Point mutations in a nanobody against an Algoriphagus UPF0158 family protein

The target is a UPF0158 family protein from Algoriphagus sp., possibly a single domain of it. The site is a mostly helical surface with an adjoining loop, where aromatic side chains lie beside acidic ones.

Target sequence: MNLTQKQIAEIADWLDCGMTCYFHRPTGEIEWHPNPEDPFFDPEPWEQVIEKIENDWGNYERFEKMDSREVFEVMENFAHFISDLKFRERILDRLSNRKPFQNFKILIDSSAYREDWFDFKKEAYIQYVKRLIEERE

Starting nanobody (VHH) sequence: QVQLVESGGGLVRTGGSLRLSCAASGSISRFYLMKWYRQAPGLQREWIATIYPDGGIDYASSVEGRFTGSRENEETVYLYLNNLEPEDTAVYYCEVTTFLGSTSYWGQGTQVTVSS

Computed backbone of the complex, before any changes:
């Protein structure tokens, strides 16, 4: 399966936004929808996309967002790219406590590293998609 | 794929100074660690400095105060070696660690020789 860098980046962006993403092997088209198991999922705007995928199921490659363990690892890895030792230790401390994702978000959103985190997470998703492609070959 | 090229090594007298450079090329994100190492003959490779994407730098205690790192841009870092001593004689390497886990890229090294 040969995806261009633009296609990989697009899939990564949708996964980062919390979508499930599908790559159509014959045409290179990319489809997405929210996770149907999300308790706030509204199927009505997505019915045509879901039906399109189901009608040609065998030609779609499915990409899922990172699970909680994988996101946790990305957050830990981000800490290691921060040179300020005191701030790095604060991040790692928040990740070792209850509600690690919420506490990480609170700390980062009020810091000078907020934009760096968004850029880092986007890059992590690009590499994640590349790894998924390699694993299926 | 990342390629690294070190330069700036040479022969210098005790107390002298050199500037080493490491240039990276290829597919590299801005989120990587650029590290300097050295290896003297018969010894293990020694970590010297880590240059962070945010511009911060950590140094090994053996060189702190004498060596100074800097990042010129996303592709190039320098290591300024001051007050050189014969025990600083080694091949100096740069290494890039990406957040892809254990993937590391190394240069060929540049020789630094400090004479008495």
């Amino acid at each position: 399966m040969n995806l261009t860098q633009k296609q990989i980046a697009e899939i990564a962006d949708w996964l980062d936004c919390g979508m499930t993403c599908y790559f159509h092997r014959p045409t290179g088209e990319i489809e997405w929808h929210p996770n149907p198991e999300d308790p706030f999922f509204d199927p009505e705007p997505w019915e045509q996309v879901i039906e399109k995928i189901e009608n040609d199921w065998g030609n779609y490659e499915r990409f899922e967002k990172m699970d909680s363990r994988e996101v946790f690892e990305v957050m830990e890895n981000f800490a290691h790219f921060i040179s300020d030792l005191k701030f790095r230790e604060r991040i790692l401390d928040r990740l070792s406590n209850r509600k690690p994702f919420q506490n990480f978000k609170i700390l980062i959103d009020s810091s000078a590293y907020r934009e760096d985190w968004f850029d880092f997470k986007k890059e992590a998703y690009i590499q994640y998609v590349k790894r998924l492609i390699e694993e299926r070959e | 794929q990342v390629q690294l090229v070190e330069s700036g090594g040479g022969l210098v007298r005790t107390g002298g100074s050199l500037r080493l450079s490491c240039a990276a090329s290829g597919s590299i994100s801005r989120f990587y660690l650029m590290k300097w190492y050295r290896q003297a003959p018969g010894l293990q490779r020694e970590w010297i400095a880590t240059i962070y994407p945010d511009g911060g730098i950590d140094y090994a205690s053996s060189v702190e105060g004498r060596f100074t790192g800097s990042r010129e841009n996303e592709e190039t870092v320098y290591l300024y070696l001051n007050n050189l001593e014969p025990e600083d004689t080694a091949v100096y390497y740069c290494e890039v660690t990406t957040f892809l886990g254990s993937t590391s890229y190394w240069g060929q090294g540049t020789q630094v020789t400090v004479s008495s």

All structures and binding effects described here are computed predictions, not measurements. Residues are numbered sequentially along each chain, not by an antibody scheme. Each design adds one binder mutation to the current lead, initially the starting nanobody, and is compared with it.

Ser29Asn, in CDR1, is predicted to bind about as well as the start and is not kept. Serine rests against target Glu123, and asparagine adds a hydrogen bond to that contact. Binder Asp54 also gains a hydrogen bond to target Tyr113, but the additions bring no evident net benefit.

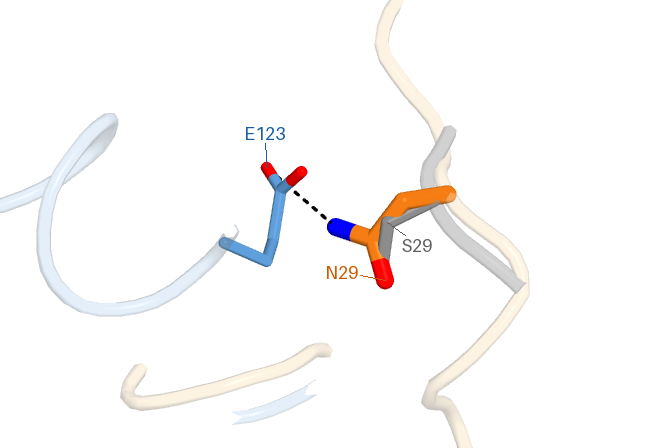
Ser29Asn beside target Glu123, with the old side chain gray, the new one orange and the target in blue. These views use one predicted model apiece and draw its polar contacts as dashes; some don't hold up in repeat predictions, and the text doesn't count them.

Tyr52Phe, in CDR2, leaves the modelled interaction essentially unchanged, so the start remains the current lead. Either ring lies against target Phe81, Ile82 and Ser83, suggesting that the hydroxyl contributes little in this background.

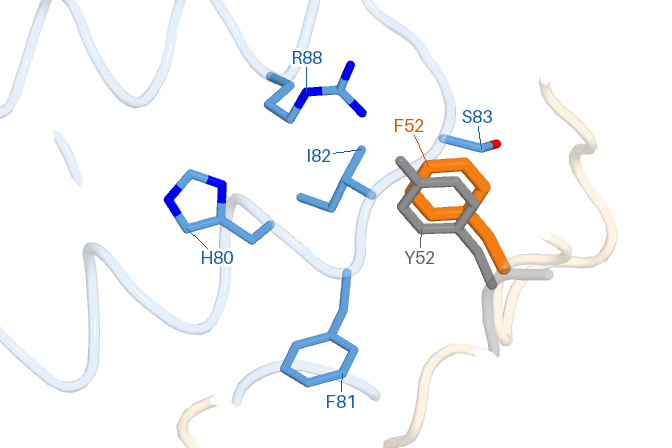
Tyr52Phe with target His80, Phe81, Ile82, Ser83 and Arg88.

Tyr32Lys, in CDR1, is predicted to bind better and becomes the current lead. Both side chains only graze target Phe81, so direct contacts do not explain the gain. The effect may be indirect: binder Ser29 trades packing for a hydrogen bond with target Glu123, and binder Asp54 gains one to target Tyr113.

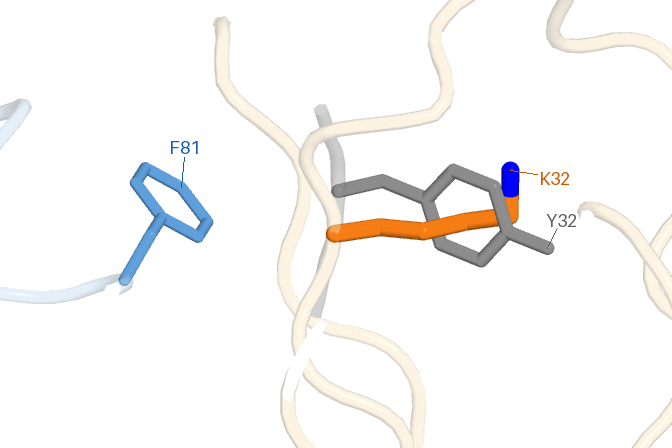
Tyr32Lys near target Phe81.

With Arg30Gly, in CDR1, the modelled interaction gets much weaker. Arginine forms salt bridges with target Asp116 and Asp119, whereas glycine has no side chain and makes no lasting contact. Losing the positive partner for this acidic patch is the likely cause.

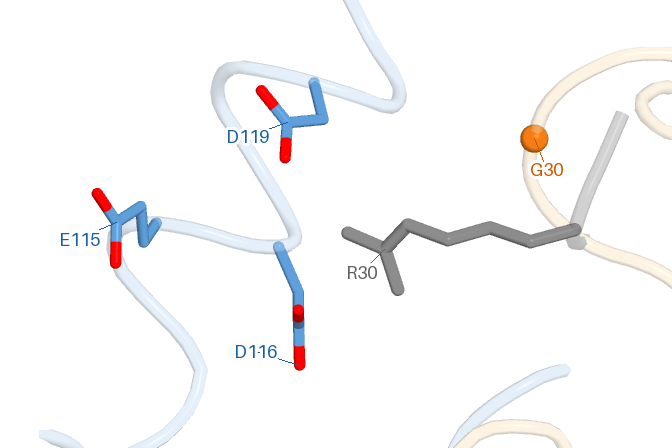
Arg30Gly with target Glu115, Asp116 and Asp119.

Tyr52Gln is expected to hurt binding badly. In the current lead, tyrosine covers target Phe81, Ile82 and Ser83 and hydrogen-bonds to Arg88, while glutamine merely brushes Ser83. Binder Asp54 also loses target Tyr113, and new packing elsewhere does not compensate. Since phenylalanine is tolerated in the starting design, the ring appears to be the important feature.

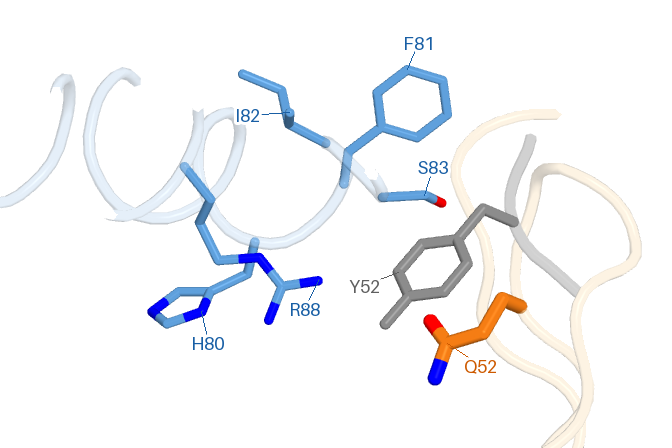
Tyr52Gln with target His80, Phe81, Ile82, Ser83 and Arg88.

Phe31Asn, in CDR1, makes the nanobody far less likely to bind, by the model. Phenylalanine sits among target Asp116, Asp119, Phe120 and Glu123. The variant cannot be placed reliably on the target, so its contacts are unknown, but a small polar amide is plausibly a poor substitute for the ring's broad surface.

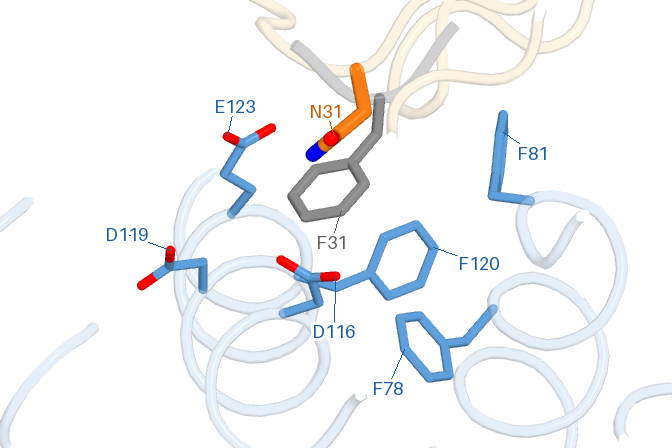
Phe31Asn laid onto the earlier design's pose, with target Phe78, Phe81, Asp116, Asp119, Phe120 and Glu123.

With Phe99Leu, in CDR3, the modelled interaction gets stronger, and this design, which retains Tyr32Lys, becomes the current lead. Phenylalanine contacts target Phe120, Glu123, Ala124 and Gln127, whereas leucine lies against His80, Phe81 and Phe120. The smaller, branched side chain may fit this aromatic cluster better. Nearby packing also rearranges: target Phe81 now meets binder Phe31 and Asp54 in place of Leu33 and Tyr52.

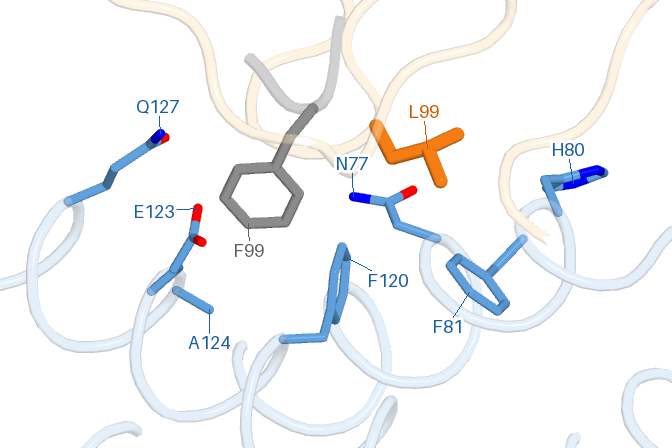
Phe99Leu with target His80, Phe81, Phe120, Glu123, Ala124 and Gln127.

Leu100Pro, in CDR3, is predicted to bind worse. Leucine stretches across target Phe120, Glu123, Ala124 and Gln127, of which proline keeps only Gln127. Neighbouring binder Leu99 also loses target His80. Proline's short reach and constrained backbone probably keep the loop from covering the helix as fully.

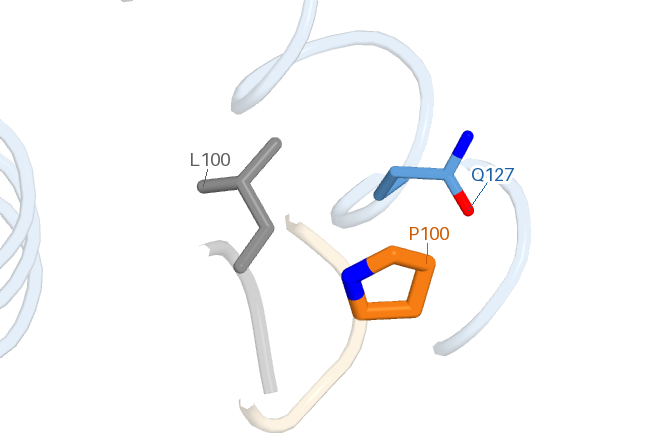
Leu100Pro near target Gln127, with the old binder laid onto the new pose.

Asp54Asn, in CDR2, greatly weakens the modelled interaction. Aspartate nestles against target Phe81, Ile82, Ser83 and Tyr113, hydrogen-bonding to Tyr113 and to both the backbone and side chain of Ser83. With asparagine, the binder shifts and this position keeps only the bond to the Ser83 side chain. The two residues are similar in size, so the network seems to need a charged carboxylate, whose oxygens both accept hydrogen bonds.

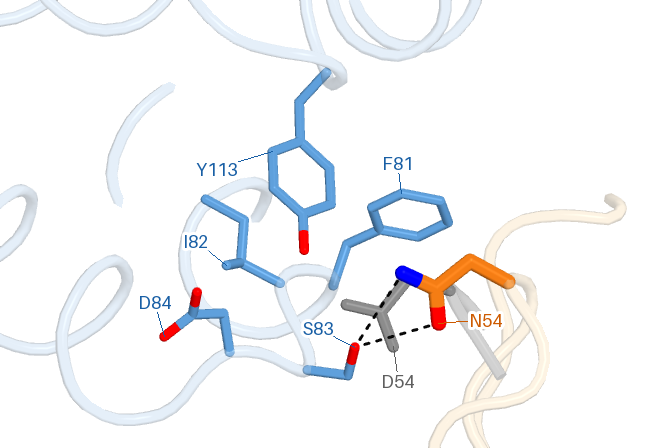
Asp54Asn with target Phe81, Ile82, Ser83, Asp84 and Tyr113.

By the model, a design with Leu33Gly in CDR1 is far less likely to bind. Leucine makes only glancing contact with target His80, and the variant has no dependable bound arrangement, so contacts do not account for the loss. Leucine may support the surrounding binder loops in a way that flexible glycine cannot.

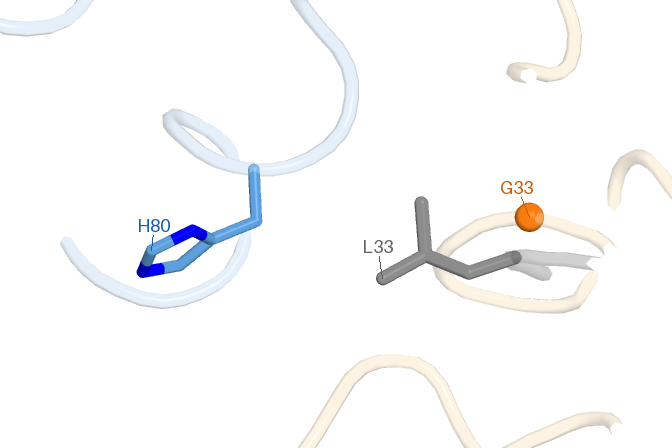
Leu33Gly laid onto the earlier design's pose, near target His80.

Leu99Arg is predicted to bind far worse. It removes the leucine that meets target His80, Phe81 and Phe120, and no reliable placement emerges for the variant. A long, charged side chain is probably costly to bury at a position that accommodates nonpolar leucine or phenylalanine.

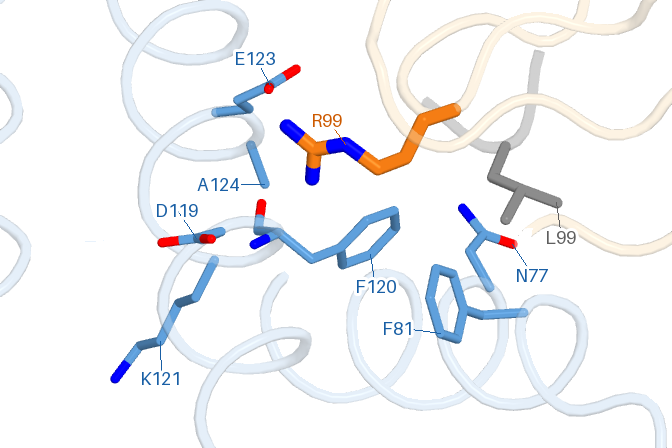
Leu99Arg laid onto the earlier design's pose, with target Asn77, Phe81, Asp119, Phe120, Lys121, Glu123 and Ala124.

Arg30Gln is expected to hurt binding severely. The salt bridges to target Asp116 and Asp119 give way to faint contact with Asp119 and Glu123. The binder shifts, and its Asp54 loses the hydrogen bond to target Tyr113. Together with the glycine result, this suggests that the position needs arginine's charge and reach, and that polarity alone is insufficient.

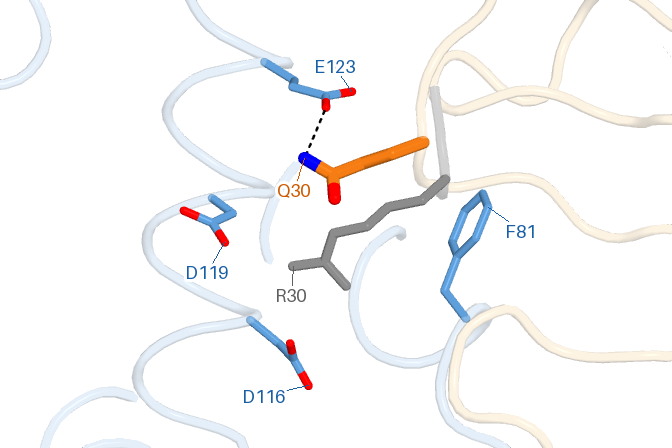
Arg30Gln with target Phe81, Asp116, Asp119 and Glu123.

Pro53Ile, in CDR2, weakens the modelled interaction. Both residues touch target Phe81, but with isoleucine the adjacent binder Asp54 no longer packs against target Ile82 and Ser83. Proline may hold the loop in a shape that presents the aspartate well.

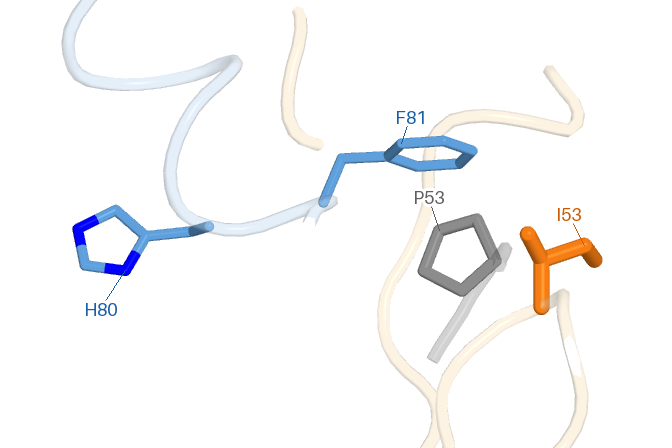
Pro53Ile beside target His80 and Phe81.

Phe31Trp is predicted to bind worse. Tryptophan keeps phenylalanine's packing against target Phe81, Phe120 and Glu123, reaches Phe78 and Asp116, and hydrogen-bonds to Asp119. However, binder Ser29 loses its hydrogen bond to target Glu123, and binder Asp54 comes away from target Phe81 and Ile82. The larger ring may gain local contact at the expense of the fit elsewhere.

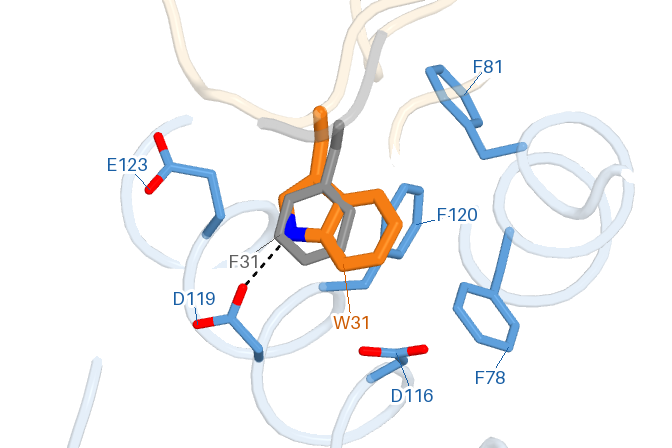
Phe31Trp with target Phe78, Phe81, Asp116, Asp119, Phe120 and Glu123.

Ile57Thr, in CDR2, makes binding less likely, by the model. Neither residue touches the target consistently, so there is no direct explanation. Nearby binder Asp54 loses its packing against target Phe81 and Ile82 and its hydrogen bond to Tyr113, which suggests that isoleucine helps position the loop.

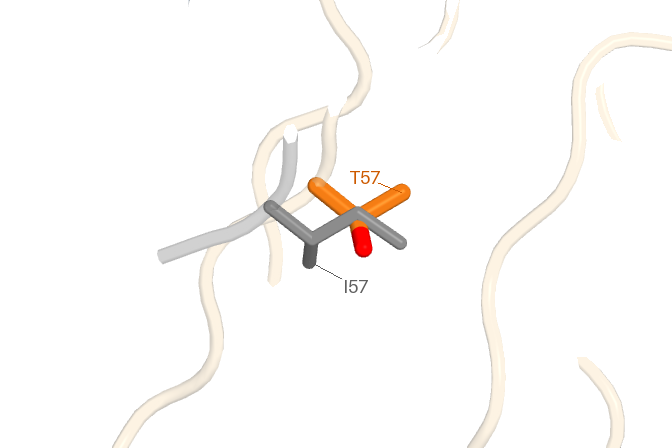
Ile57Thr, with no target residue close enough to be drawn.

Phe31Asn, now made in the lead containing Leu99, is again predicted to bind far worse. Here phenylalanine contacts target Phe81, Asp119, Phe120 and Glu123, and the asparagine variant again cannot be positioned with confidence. With tryptophan also unfavourable, the site appears to prefer a nonpolar ring of moderate size.

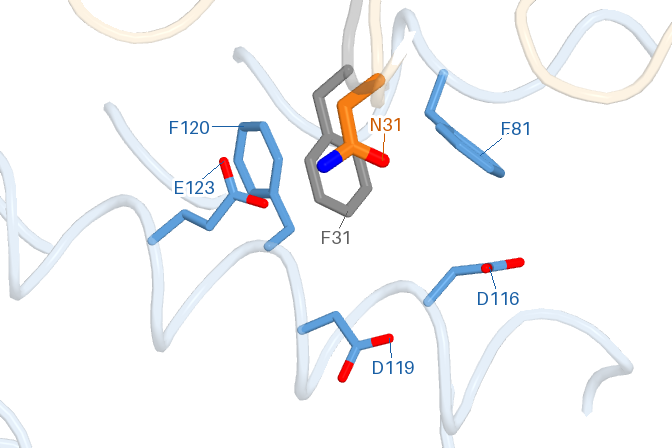
Phe31Asn laid onto the earlier design's pose, with target Phe81, Asp116, Asp119, Phe120 and Glu123.

The best design overall carries Tyr32Lys and Phe99Leu. It is predicted to bind far better than the start, with moderate confidence in its modelled interface.

Final sequence: QVQLVESGGGLVRTGGSLRLSCAASGSISRFKLMKWYRQAPGLQREWIATIYPDGGIDYASSVEGRFTGSRENEETVYLYLNNLEPEDTAVYYCEVTTLLGSTSYWGQGTQVTVSS

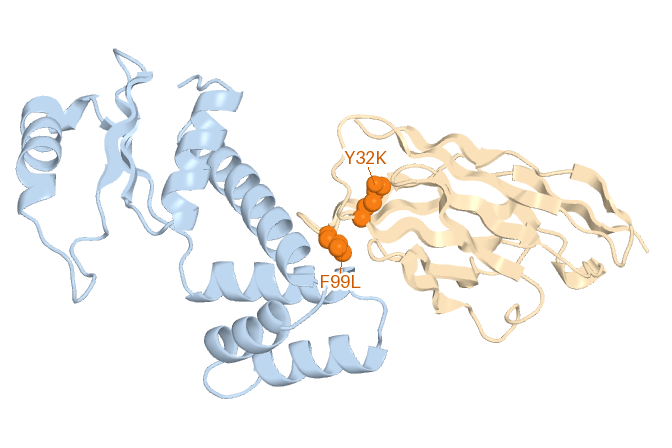
The whole final complex, with the target pale blue, the binder pale orange and the mutated Lys32 and Leu99 side chains as orange spheres.

The predictions favor a binder that covers target Phe81 and Phe120 with well-fitted nonpolar side chains: phenylalanine at binder position 31 and leucines at 99 and 100. Around these, they favor arginine at 30 to pair with target Asp116 and Asp119, aspartate at 54 to hydrogen-bond with target Ser83 and Tyr113, and an aromatic ring at 52 against target Ile82 and Ser83. Position 29 accepts serine or asparagine. Binder Lys32, Leu33, Pro53 and Ile57 are each preferred to the alternative examined, possibly through their effects on loop shape.

The changes to avoid, by the model, are removing the charge at 30 or 54, placing polar or charged side chains in place of the packing groups at 31, 52 or 99, enlarging the ring at 31, and introducing glycine at 33 or proline at 100. Extra contacts alone do not ensure better predicted binding, and residues that scarcely meet the target can still matter.